Researcher: The target is a bacterial AraC-type arabinose-binding/dimerisation domain-containing protein.

Target sequence: MAEKRIDQQARDVDIGKAHIAIGVEHRGKLEAPAKDSVAEHDLVSEVYYIMSGGATLVLGPEITNMQRRPATAETVRLFNGPGNNGTEIKNGKTYDLKPGDMVIIPAGTGHWFTKIDDHISYVMVRIDPDKVTPLMDEEASKKWLATPRNPEAPRAQ

Starting minibinder: GSLARFFRALFEILKAIEKQLEENFDEEEFEKALEELEALLAAGLIFFELPKEPAVLFFKLKKNGKLSAEPLEESLSDPEIEEIDKELEEFFKR

The two are predicted to dock like this:
Amino acid sequence: MAEKRIDQQARDVDIGKAHIAIGVEHRGKLEAPAKDSVAEHDLVSEVYYIMSGGATLVLGPEITNMQRRPATAETVRLFNGPGNNGTEIKNGKTYDLKPGDMVIIPAGTGHWFTKIDDHISYVMVRIDPDKVTPLMDEEASKKWLATPRNPEAPRAQ
Amino acid sequence: GSLARFFRALFEILKAIEKQLEENFDEEEFEKALEELEALLAAGLIFFELPKEPAVLFFKLKKNGKLSAEPLEESLSDPEIEEIDKELEEFFKR
Repeated sequence: MAEKRIDQQARDVDIGKAHIAIGVEHRGKLEAPAKDSVAEHDLVSEVYYIMSGGATLVLGPEITNMQRRPATAETVRLFNGPGNNGTEIKNGKTYDLKPGDMVIIPAGTGHWFTKIDDHISYVMVRIDPDKVTPLMDEEASKKWLATPRNPEAPRAQ
Repeated sequence: GSLARFFRALFEILKAIEKQLEENFDEEEFEKALEELEALLAAGLIFFELPKEPAVLFFKLKKNGKLSAEPLEESLSDPEIEEIDKELEEFFKR
């Protein structure tokens, strides 16, 4: 069964030094890493705060078989900025995340969920100091979410 | 130090957001928590850059009910930490 993932941005704001996006992520059960599921974002950093469940996360800069995300992809244009996917992380550090943990993932760092026993839910803060992602104001966000195509099943990064 | 206060404030705000998402949702309190998070990040990011290496912070609740943050690995040098602490102390003087 394919993994269900939800990526909902609650707020986008310009704080002067950066664009900040605040959202909630949910990932379902994952018995083994999905194909080419290592993710890396060139310019956007992420902070997770784990609310429930747990997961095994691998972090590190050495990504094998990197493939560039198309500049035209919606996630690249709106949320993550330029970046790559890949097959594995070499020499990475492995963390077993649990509620209450806070994860800081600097831009350029590969991140790789390799196992989720049941689910993991977390607050995500995207930090974009180069302002490569747009701000979606409240009216535009409501309109975008209300469009029949808004119930996304976005792919894992 | 001020860095410890920053991470404690960040944890408390994220915990408040969690509570609103999992329990009796109150839109006004949720929006207040989001505004506090924005303000805290703006203050913190004015004075320091995120570390170049990944970091995972575990928060432990001690028997006395207080939180402590334990970085899994050192990601900043001692001088960098001291500079950040000094700048955060100045920012939080209000």

Modeller: Every structure and binding outcome here comes from prediction, not measurement.

Researcher: What happens with L14V and L45E, in the binder's first and second helices?

Modeller: The starting design has no reliable pose, so neither leucine has assignable contacts. The mutant ranks worse. Its placement is also uncertain, leaving no structural explanation.

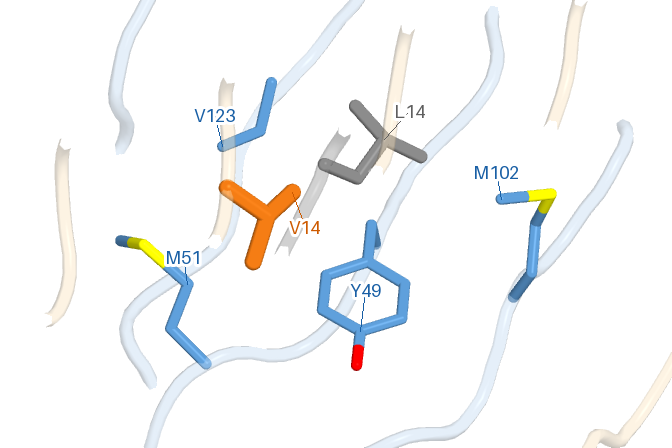
L14V near target Y49, M51, M102 and V123, with the old side chain gray, the new one orange and target residues blue. The close-ups each come from a single predicted structure, whose polar contacts are dashed; only those that persist from model to model count as bonds in the text.

Researcher: And L14H alone?

Modeller: Replacing the same leucine with histidine is inferior by the score. Again, there is no trustworthy pose to interpret.

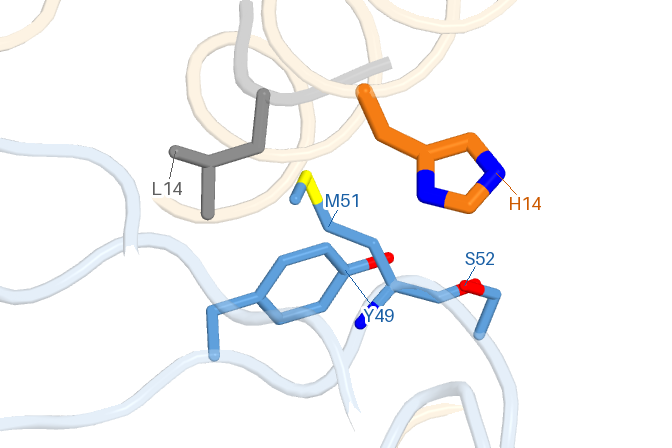
L14H near target Y49, M51 and S52, with the old binder overlaid on the new pose.

Researcher: What about L21A, further along the first helix?

Modeller: This leucine's partners are equally unclear. The mutant ranks worse, and its docking remains unresolved.

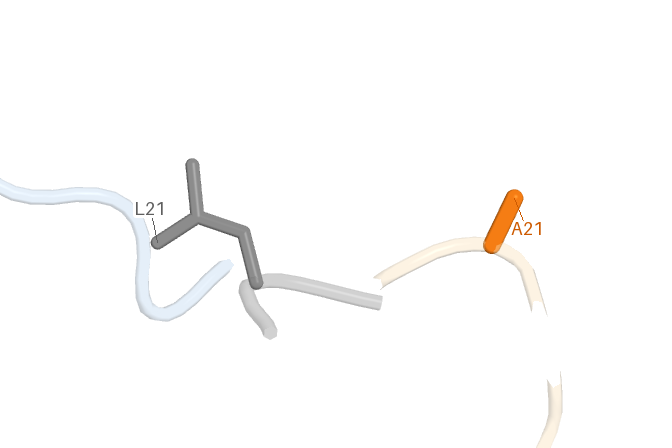
L21A, with the old binder overlaid on the new pose and no target residue nearby.

Researcher: What does the loop replacement L72F do?

Modeller: L72 has no assignable partners either. The mutant ranks far better and becomes the current lead. The binder now docks credibly, yet F72 makes no consistent target contact, so the effect may be indirect.

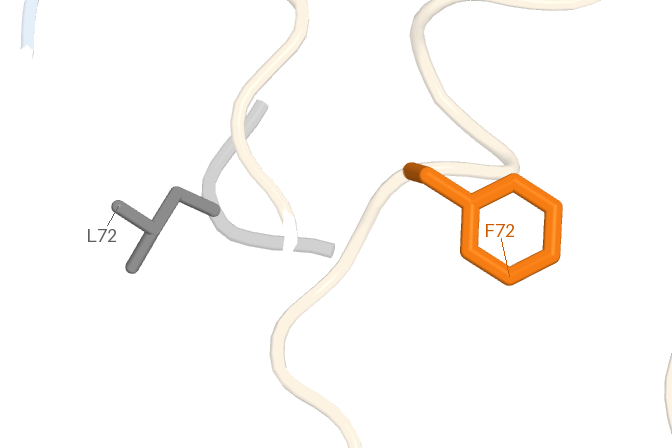
L72F, with the old binder overlaid on the new pose and no target residue nearby.

Researcher: Suppose we add L14F and P51L.

Modeller: Binder L14 rests against target Y49 and M102, while loop residue P51 has no regular partner. The modelled interaction gets stronger, and both replacements are kept. The pose shifts: F14 also reaches target V47, V123 and V125, L51 meets target P106, and binder E18 hydrogen-bonds to target Y49. The larger ring plausibly fills this hydrophobic patch better, though either replacement could be responsible.

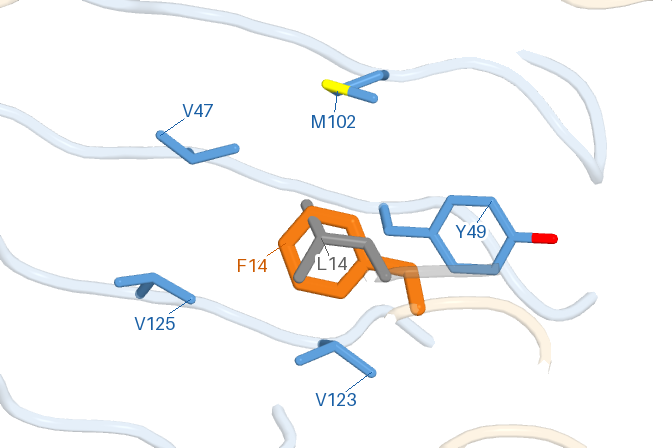
L14F among target V47, Y49, M102, V123 and V125.

Researcher: How do E53N and L57I fare?

Modeller: Loop residue E53 grazes target P106, and L57, in the binder's strand, has backbone and packing contacts with target M102. The ranking is essentially unchanged, so neither is kept. In a shifted pose, I57 only brushes target V103 and I104. Gains elsewhere, including a salt bridge from binder K60 to target D101, may offset the losses.

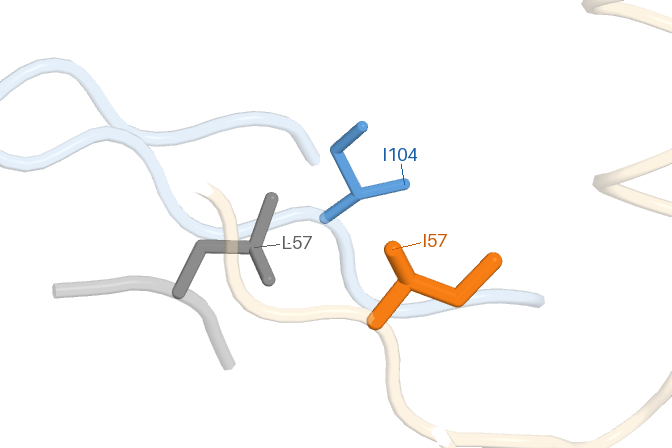
L57I beside target I104, with the old binder overlaid on the new pose.

Researcher: And E53G, removing the side chain that grazes target P106?

Modeller: It ranks about level, and the current lead stays. As the pose shifts, the G53 backbone hydrogen-bonds to target A107 and T109, but binder A55 loses its backbone bond to target I104, suggesting an even trade.

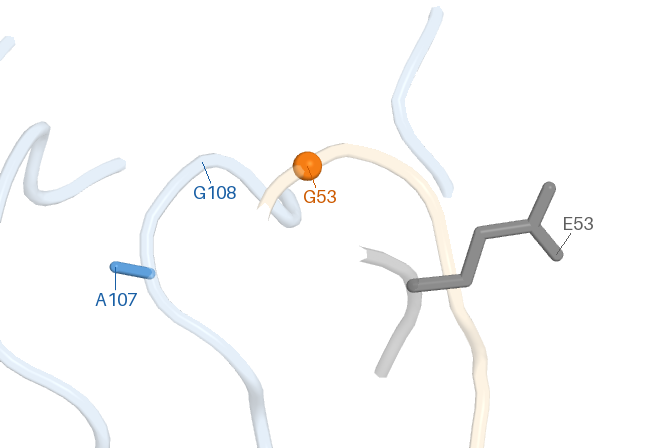
E53G beside target A107 and G108, with the old binder overlaid on the new pose.

Researcher: What about E53P together with E35D?

Modeller: Binder E53 skims target P106, and E35, in the second helix, skims target R11. The pair is expected to enhance affinity and joins the current lead. D35 forms a salt bridge with target R11, P53 nestles against target P61 and G108, and binder L57 gains a backbone bond to target I104. Charge pairing and a stiffer loop could both help, but their contributions are not separated.

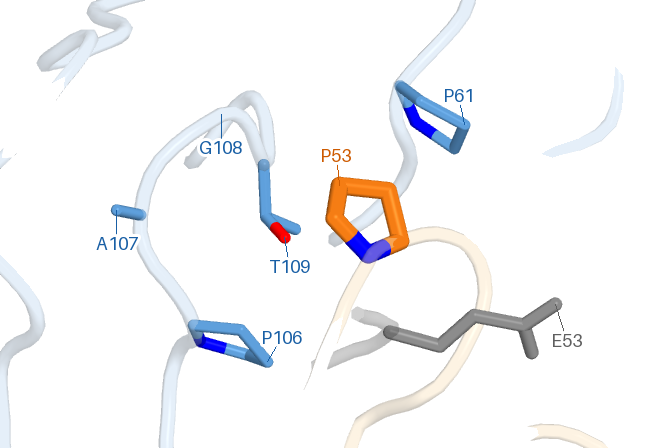
E53P near target P61 and P106 through T109, with the old binder overlaid on the new pose.

Researcher: What follows from P54I with F59Q?

Modeller: Binder P54 sits against target P61. F59 pairs its backbone with target M102 and touches both that residue and target I104. The mutant ranks far worse and has no dependable pose. Losing proline's rigidity or putting a polar group on a hydrophobic surface could be the cause.

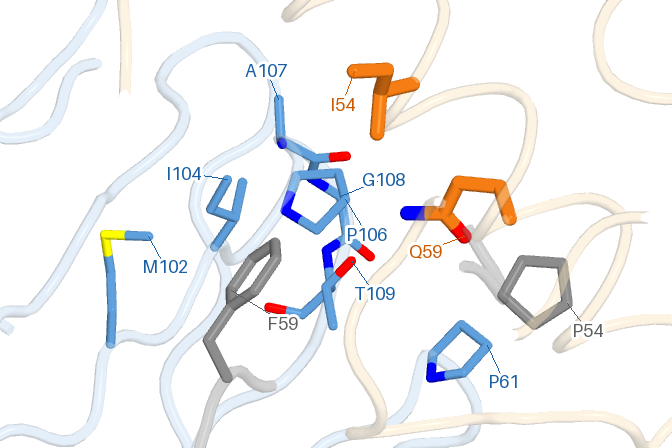
F59Q and P54I overlaid on the earlier pose, near target P61, M102, I104 and P106.

Researcher: How does F14I compare?

Modeller: Binder F14 covers target V47, Y49, M102, V123 and V125. With isoleucine, the modelled interaction gets weaker. I14 misses target M102, and binder E18 loses its hydrogen bond to target Y49. The patch seems to need the ring's reach as well as its hydrophobicity.

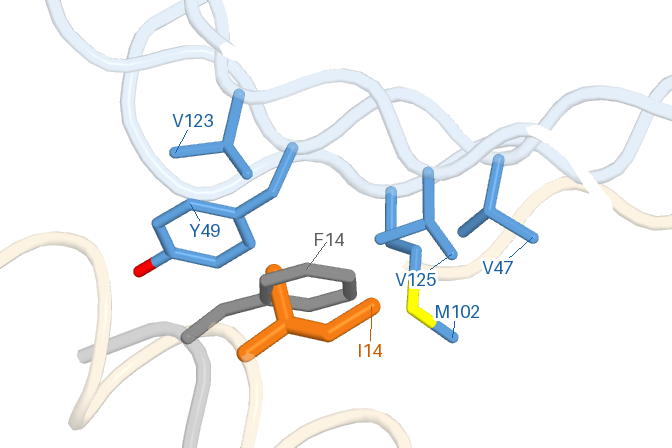
F14I among target V47, Y49, M102, V123 and V125.

Researcher: And A42M with L61G?

Modeller: A42, in the second helix, touches target I15, while strand residue L61 touches target G100 and bonds through its backbone to target D101. Predicted affinity holds steady, and neither is adopted. M42 still meets target I15 and G61 retains the bond, which may explain why the leucine side chain appears dispensable.

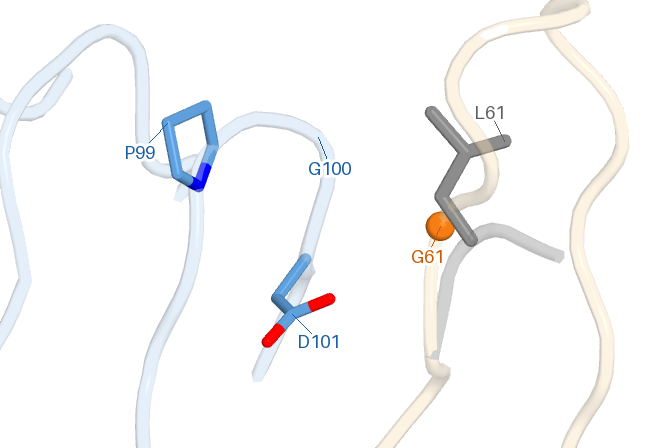
L61G beside target P99, G100 and D101.

Researcher: What about F14V and E18V?

Modeller: Binder F14 spans its hydrophobic patch, and E18 lies against target Y49 and M51, hydrogen-bonding to the tyrosine. This mutant is far inferior by the score. V14 reaches only target Y49 and V123, while V18 keeps the packing but cannot form the bond. Both losses probably matter.

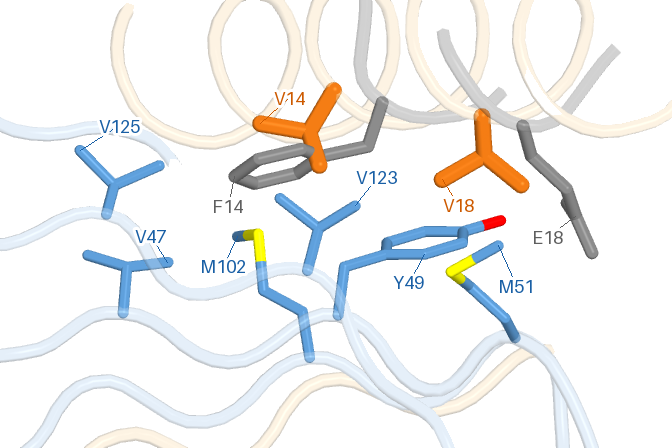
F14V and E18V near target V47, Y49, M51, M102, V123 and V125.

Researcher: What do F25K and L37A change?

Modeller: Loop residue F25 contacts target R5, and helical L37 contacts target I22. The ranking barely moves, so the current lead stands. K25 has no lasting partner and A37 only brushes target I22. These contacts may be secondary, or new packing, such as binder L34 against target A10, may compensate.

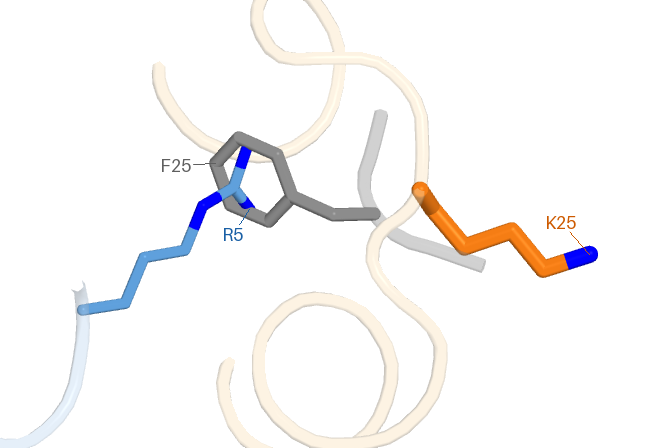
F25K near target R5.

Researcher: And L57V on its own?

Modeller: Binder L57 lies against target I104, with their backbones hydrogen-bonded. The mutant is superior by the score and becomes the current lead. V57 keeps both interactions, so contacts do not explain the gain. Valine's preference for strands may help, although isoleucine shares it and brings no gain alongside E53N in an earlier design. Smaller size could also matter.

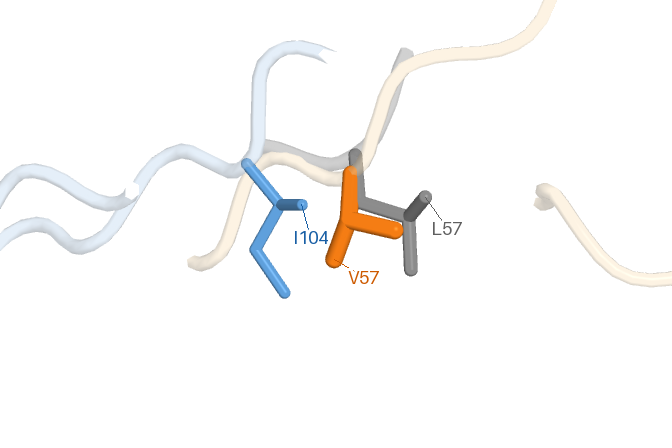
L57V beside target I104.

Researcher: How about P54I with V56L?

Modeller: In the binder's loop, P54 touches target P61, and V56 touches target L59 and Y95. The pair is expected to reduce affinity sharply. No reliable pose remains, and the recurrence of P54I casts suspicion on that replacement.

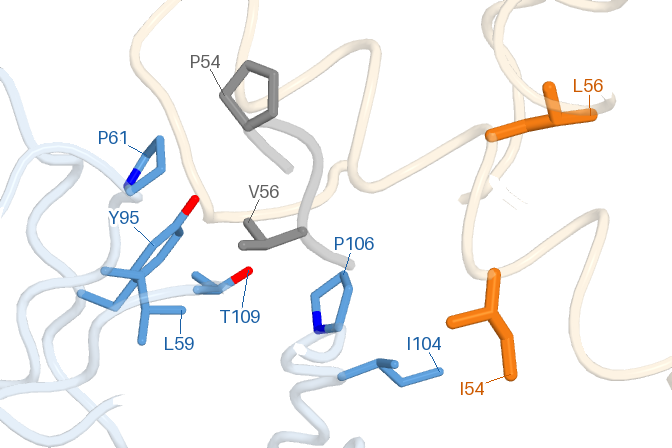
P54I and V56L overlaid on the earlier pose, near target L59, P61, Y95 and I104.

Researcher: What does F58Y do in the strand?

Modeller: Binder F58 rests on target Y95, L97 and D101. The result is about a tie, and phenylalanine stays. Tyrosine keeps those contacts and adds a hydrogen bond to target D101, perhaps only repaying the cost of shedding water from the polar groups.

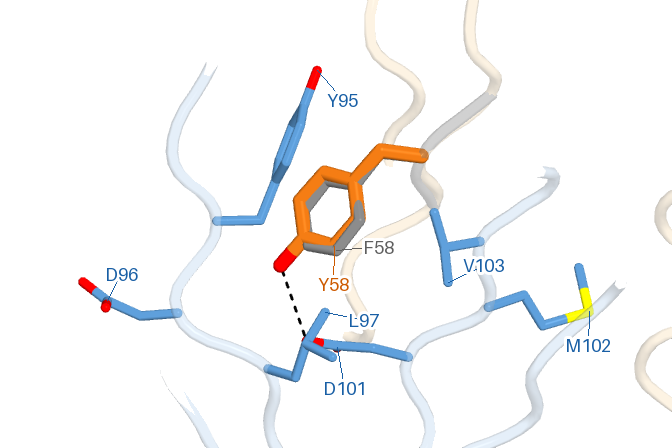
F58Y near target Y95, L97 and D101.

Researcher: And P54I alone, replacing the proline against target P61?

Modeller: It ranks far worse, and the binder can no longer be placed with confidence. This replacement is therefore damaging by itself, possibly because proline shapes the loop leading into the strand. The separate effects of F59Q and V56L remain unknown.

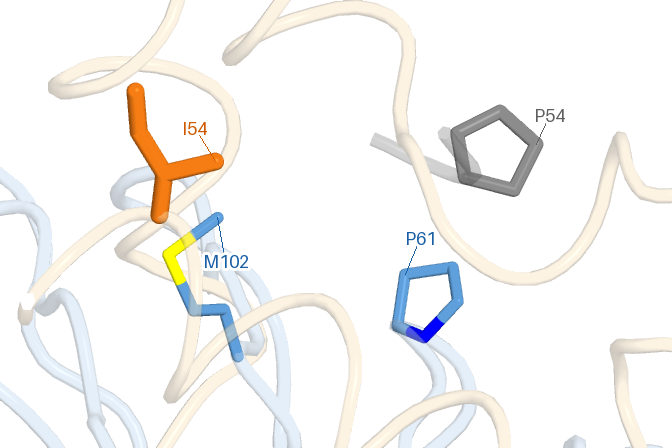
P54I overlaid on the earlier pose, near target P61 and M102.

Researcher: Which design is best overall?

Modeller: The one carrying L14F, E35D, P51L, E53P, L57V and L72F. It ranks far better than the start and has a confidently predicted interface.

Final sequence: GSLARFFRALFEIFKAIEKQLEENFDEEEFEKALDELEALLAAGLIFFELLKPPAVVFFKLKKNGKLSAEPFEESLSDPEIEEIDKELEEFFKR

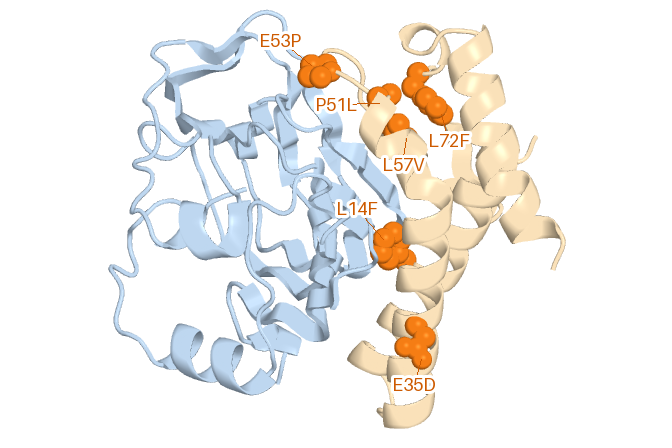
The final complex, with the target pale blue, the binder pale orange and side chains that differ from the start as orange spheres.

Researcher: What does this target want from a binder?

Modeller: The predictions favor an aromatic ring at binder position 14, covering target V47, Y49, M102, V123 and V125, with binder E18 hydrogen-bonding to target Y49. They favor a strand whose V57 and F59 backbones pair with target I104 and M102, and an aromatic residue at binder position 58 against target Y95.

In the preferred design, the binder's acidic E31, D35 and E38 engage target R11. Binder P53 and P54 meet target P61, and binder L51 meets target P106. Binder F72 is worth retaining despite having no steady contact.

The predictions argue against smaller aliphatic residues at binder position 14 and against exchanging P54 for isoleucine. An extra hydrogen bond alone need not improve predicted affinity.